Client: A valine on one of the target's helices offers a binder both its side chain and its backbone, and my starting nanobody touches both. The target is a universal stress protein from Thermodesulforhabdus norvegica.

Target sequence: MEDRILAVINGKELLRETLVRACEFAARTSAAVLVLVVLQEDSDCLLESEIRSRIEPLIDEQRLNGINVEYFIVWGDVRREVIRFIVEHNVNSVVWPFVENEEILSAAVQVQRVTGCRVEFVRSRMKQ

Starting nanobody: QVQLQESGGGLVQAGGSLRLSCAASERSFDTTSMGWFRQAPGREREFLAQIILVIDYPYYAESVKDRTTISRDNAKNTVYLEMNNLNADDTGIYFCAAGRVRRLGQEDTFRYWGQGTQVTVSS

Consultant: Every structure and effect on binding here is a computed estimate, plausible but not measured. Numbering runs sequentially along each chain, with no antibody scheme. Your valine is target V114, which meets binder T32 in CDR1, V54 in CDR2 and V101 in CDR3. Binder I52, I55, Y57 and L104 lie against a second target helix, where nonpolar I83 and V87 sit among charged R80, R84 and E88.

Client: With that design as the template, what does V101N do?

Consultant: The mutant is expected to be a weaker binder. Binder V101 makes a backbone-to-backbone hydrogen bond with target V114, whereas the asparagine version has no reliable placement on the target. Asparagine has the same backbone groups, so its polar side chain is the likely problem beside a nonpolar patch.

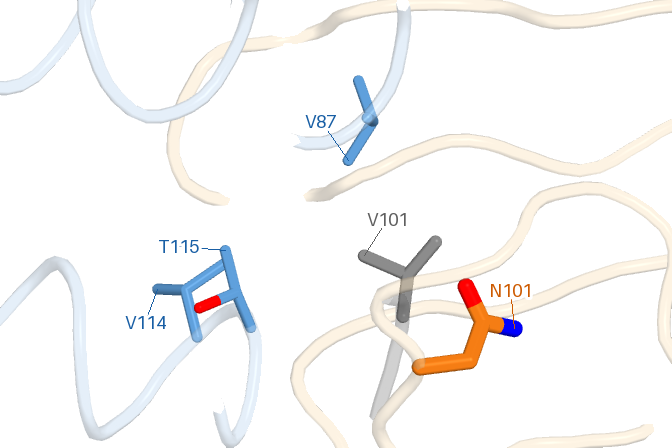
V101N with target V87, V114 and T115, showing the old side chain in gray, the new one in orange and target residues in blue. Throughout, dashed lines are the polar contacts of just the one model drawn; a bond that most other predictions lack is treated as absent in the text.

Client: What about I55M, in CDR2?

Consultant: The modelled interface deteriorates. Binder I55 rests against target R80 and I83, and its backbone hydrogen-bonds to R80. With methionine, the complex is too uncertain to read contacts from. A flexible, unbranched chain may fill this spot less well than isoleucine.

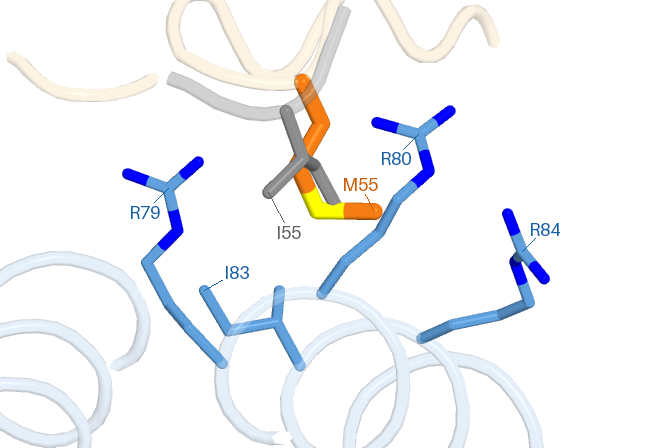
I55M beside target R79, R80, I83 and R84.

Client: How does V101E fare?

Consultant: It is expected to be a much weaker binder. The valine's backbone link to target V114 gives way to a complex with no dependable arrangement. Placing a carboxylate near target V87 and V114 would plausibly cost it water without supplying a charged partner.

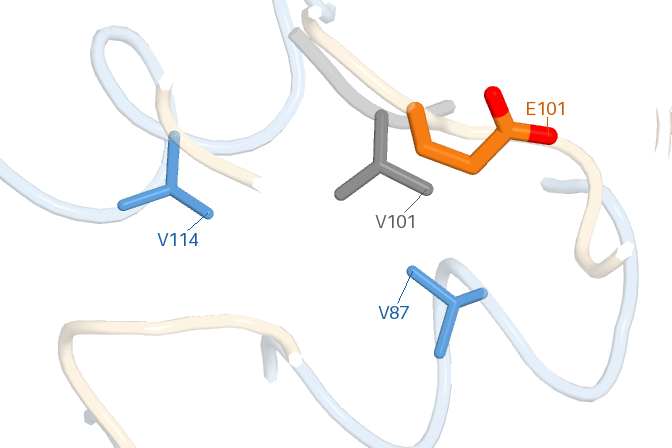
V101E near target V87 and V114.

Client: And glutamate in CDR2, with I55E?

Consultant: The modelled interface deteriorates sharply. Isoleucine's contacts with target R80 and I83 have no clear replacement, as the mutant finds no convincing position. Nearby arginines might seem to invite an acid, but this position probably needs to cover I83 and the hydrocarbon stretch of R80.

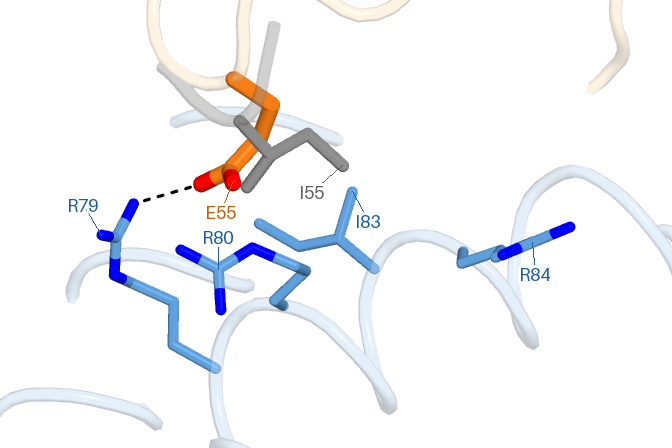
I55E alongside target R79, R80, I83 and R84.

Client: What happens with V101H?

Consultant: A far weaker binder is expected. Where valine lines its backbone up with target V114, histidine yields no trustworthy docking. Its ring may be too bulky and polar for so close an approach.

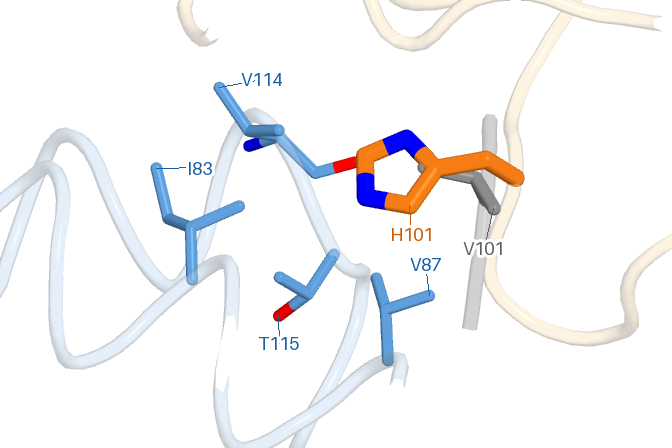
V101H among target I83, V87, V114 and T115.

Client: What does I52F do?

Consultant: Here the modelled interface deteriorates greatly. Binder I52 lies across target I83 and V87, while the phenylalanine mutant cannot be placed with confidence. Both side chains are hydrophobic, which suggests that the rigid ring is the wrong size or shape for the space.

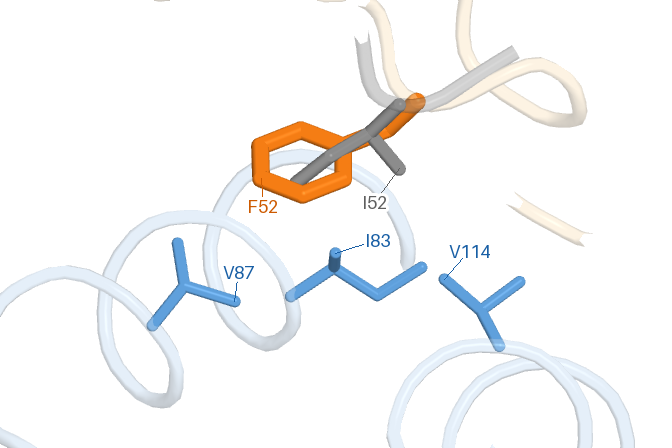
I52F facing target I83, V87 and V114.

Client: And L104I, in CDR3?

Consultant: The modelled interface improves, and this mutant becomes the template. Both leucine and isoleucine touch target V87, and the differences appear in CDR2. Binder Y57 switches its hydrogen bond from target E88 to R84, while binder Y59 gains contact with V87 and a hydrogen bond to E88. Moving the side-chain branch nearer the backbone may seat the nanobody so that both tyrosines reach the helix.

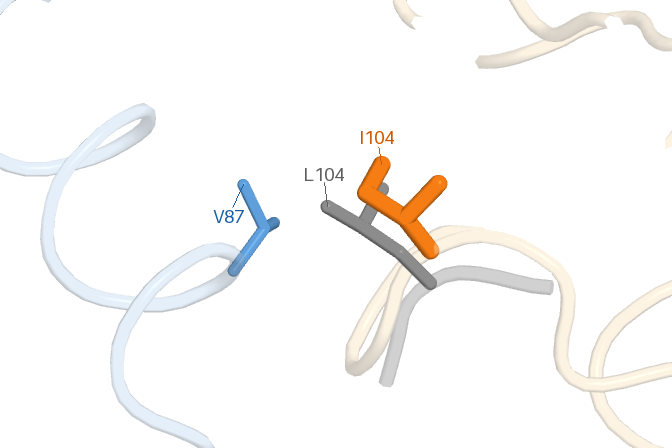
L104I next to target V87.

Client: On that template, what does I55V give?

Consultant: This mutant is expected to be a much weaker binder. Isoleucine still meets target R80 and I83 in the template, but valine leaves the binding geometry unresolved. It keeps the branch and loses just one carbon, so reach seems to matter as well as nonpolar character.

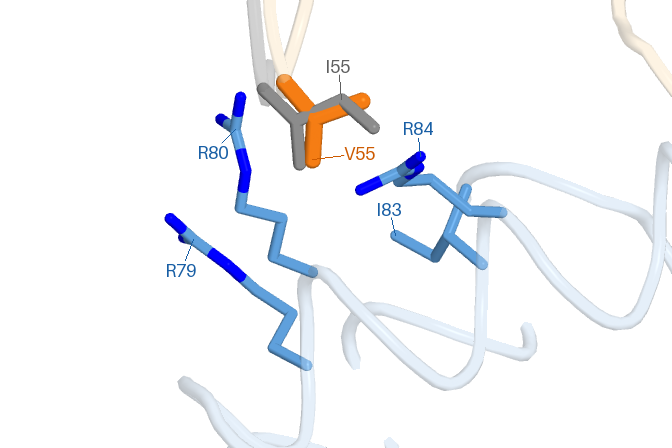
I55V with target R79, R80, I83 and R84.

Client: How about R102N?

Consultant: Predicted binding is about the same, so the template keeps arginine. There, binder R102 hydrogen-bonds to the backbone of target T115 and G116. Asparagine instead bonds to the backbone of target V91 and leans on C117. The target's loops apparently offer alternative partners to polar side chains of different lengths.

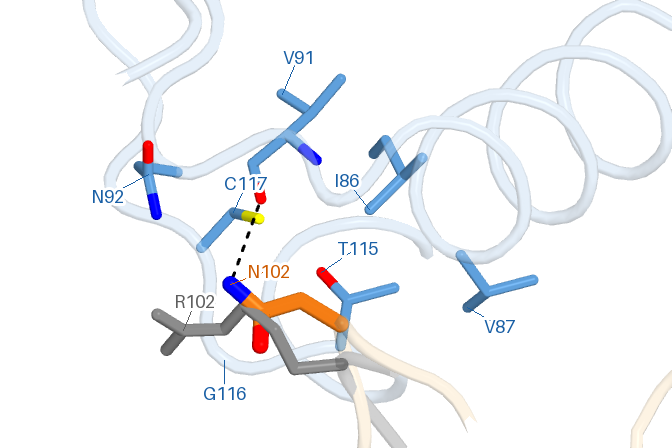
R102N amid target V91, T115, G116, C117 and their neighbours.

Client: What comes of V101P?

Consultant: The modelled interface holds about level, and the edit is not kept. Proline preserves the contact that binder V101 has with target V87, but it has no amide hydrogen, and the backbone bond to V114 disappears. Binder I104 gains target E88, while binder T32 loses R113. Taken with the asparagine, glutamate and histidine mutants, this suggests that a compact nonpolar side chain matters more here than the hydrogen bond.

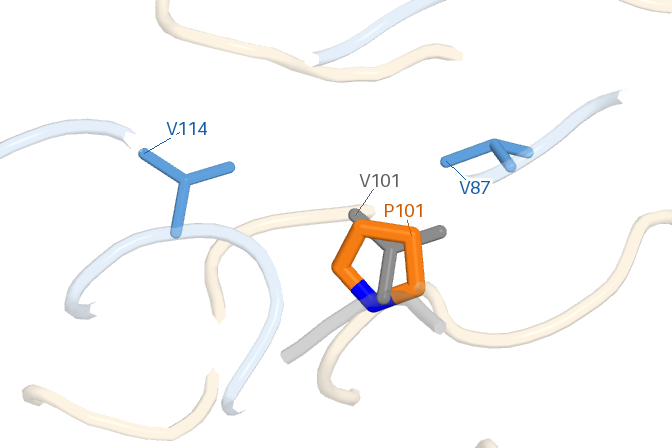
V101P beside target V87 and V114.

Client: And V54A?

Consultant: Little change in binding is expected, and the template stays as it is. Binder V54 touches target V114. Alanine gives that up, but its backbone hydrogen-bonds to target R79, and neighbouring binder I55 reaches R84. The gains may offset the loss.

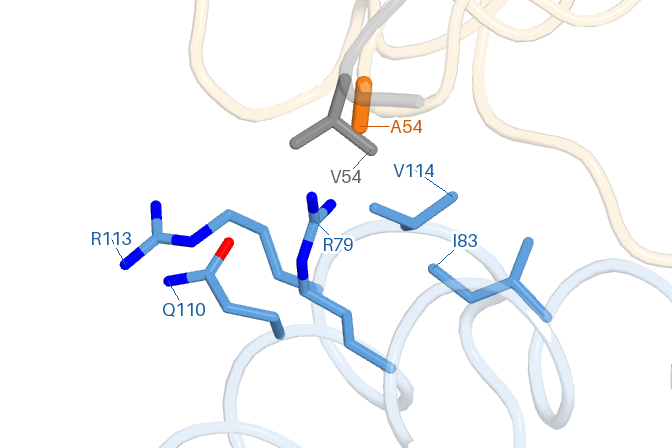
V54A with target R79, I83, Q110, R113 and V114.

Client: What does I55M do with L104I present?

Consultant: It is again expected to be a weaker binder, so isoleucine stays. This time the contacts are readable: methionine retains the backbone bond to target R80, lies against R80 and I83, and adds R84. Those contacts don't explain the decline, though ordering a more flexible chain may carry a cost.

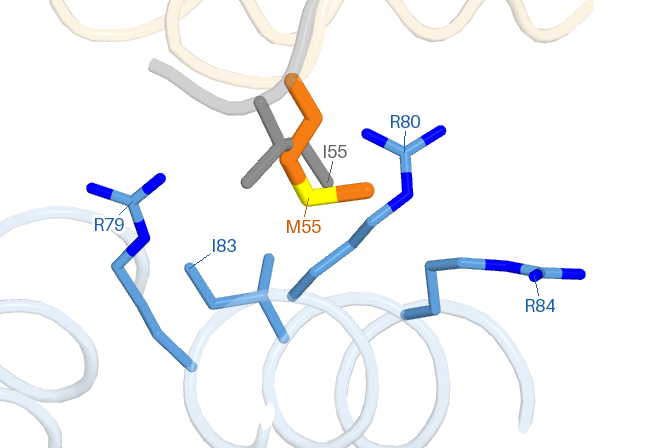
I55M on the L104I template, with target R79, R80, I83 and R84.

Client: What about T32N, in CDR1?

Consultant: Overall the modelled interface is no better or worse, and threonine stays. Binder T32 sits against target R113 and V114 and hydrogen-bonds to the V114 backbone, whereas asparagine only grazes V114. Binder I52 also loses target I83 and V87, and binder V101 loses V87. In possible compensation, binder I55 gains target R84, V101 gains T115, and R103 hydrogen-bonds to N90.

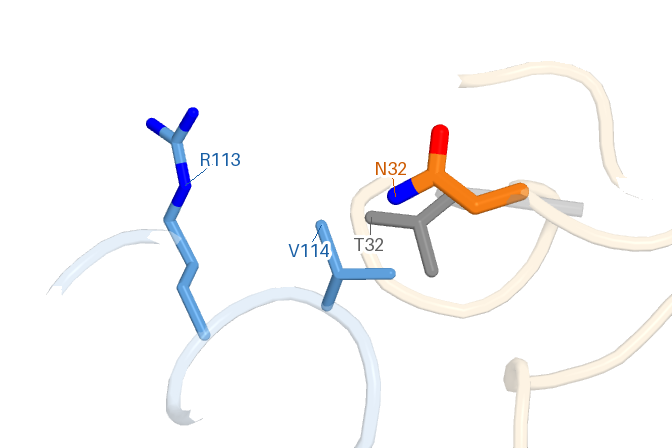
T32N near target R113 and V114.

Client: And next door, T31I?

Consultant: The mutant is expected to be a stronger binder, and the template becomes T31I/L104I. Neither threonine nor isoleucine makes a lasting contact with the target, so contacts don't account for the gain. An effect on the shape of CDR1 is one possibility.

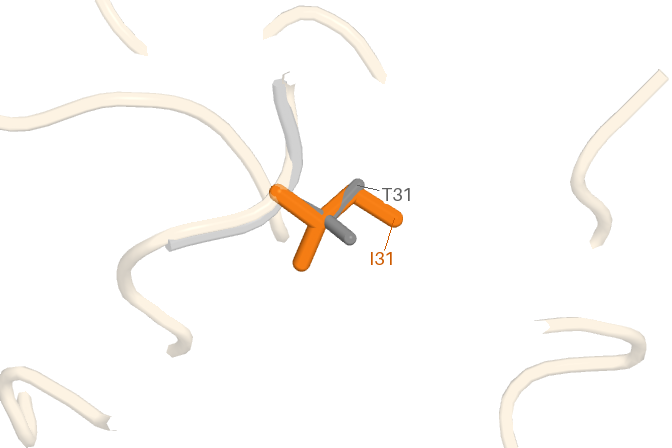
T31I, with no target residue close enough to draw.

Client: What does S33Q do?

Consultant: The modelled interface improves, and the edit joins the template. Neither serine nor glutamine steadily touches the target, but CDR3 contacts shift. Binder R100 gains target T115, binder V101 trades its backbone bond with V114 for packing against it, and binder I104 moves from V87 to E88. Binder T32 also loses target R113. Glutamine may therefore act indirectly, by adjusting how the loops sit.

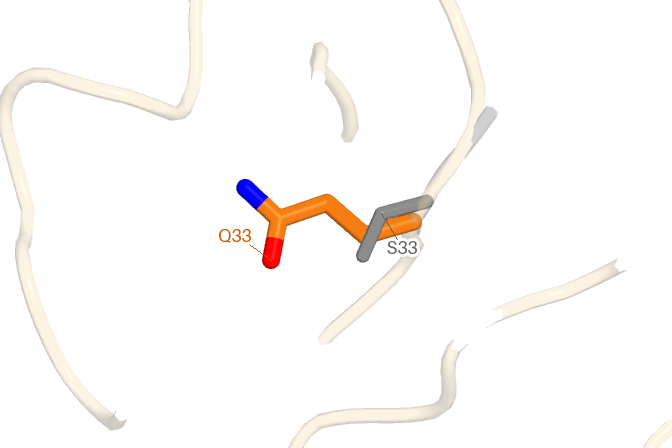
S33Q, with no target residue near enough to be shown.

Client: Which design comes out best overall?

Consultant: T31I/S33Q/L104I, which is expected to be a much stronger binder than the start and has a confidently modelled interface.

Its sequence: QVQLQESGGGLVQAGGSLRLSCAASERSFDITQMGWFRQAPGREREFLAQIILVIDYPYYAESVKDRTTISRDNAKNTVYLEMNNLNADDTGIYFCAAGRVRRIGQEDTFRYWGQGTQVTVSS

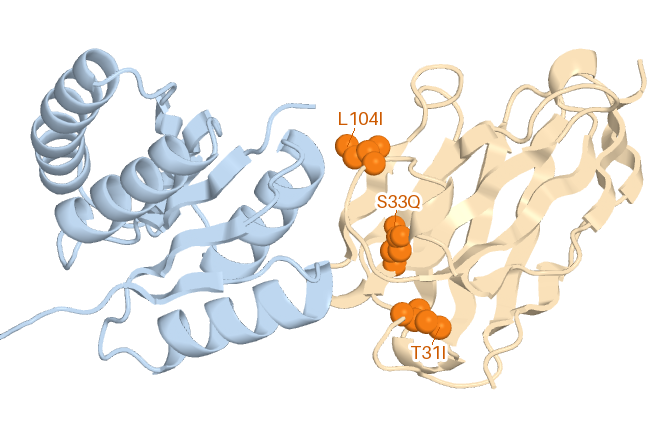
The whole final complex, with the target in pale blue, the binder in pale orange and the T31I/S33Q/L104I side chains as orange spheres.

Client: So what does this target want from a binder?

Consultant: The predictions favor closely fitted aliphatic side chains over target I83, V87 and V114. On the binder, that means isoleucine at 52 and 55, and a compact nonpolar residue at 101, either valine or proline. Around this core, binder Y57 and Y59 hydrogen-bond to target R84 and E88, while binder T32 and R100 bond to the target backbone at V114 and R113.

They also favor isoleucine at binder 104 and, away from direct contact, isoleucine at 31 and glutamine at 33. Binder positions 32, 54 and 102 each tolerate the one alternative tried. What they disfavor is asparagine, glutamate or histidine at 101, phenylalanine at 52, and a shorter, more flexible or acidic side chain at 55, even with target arginines close by.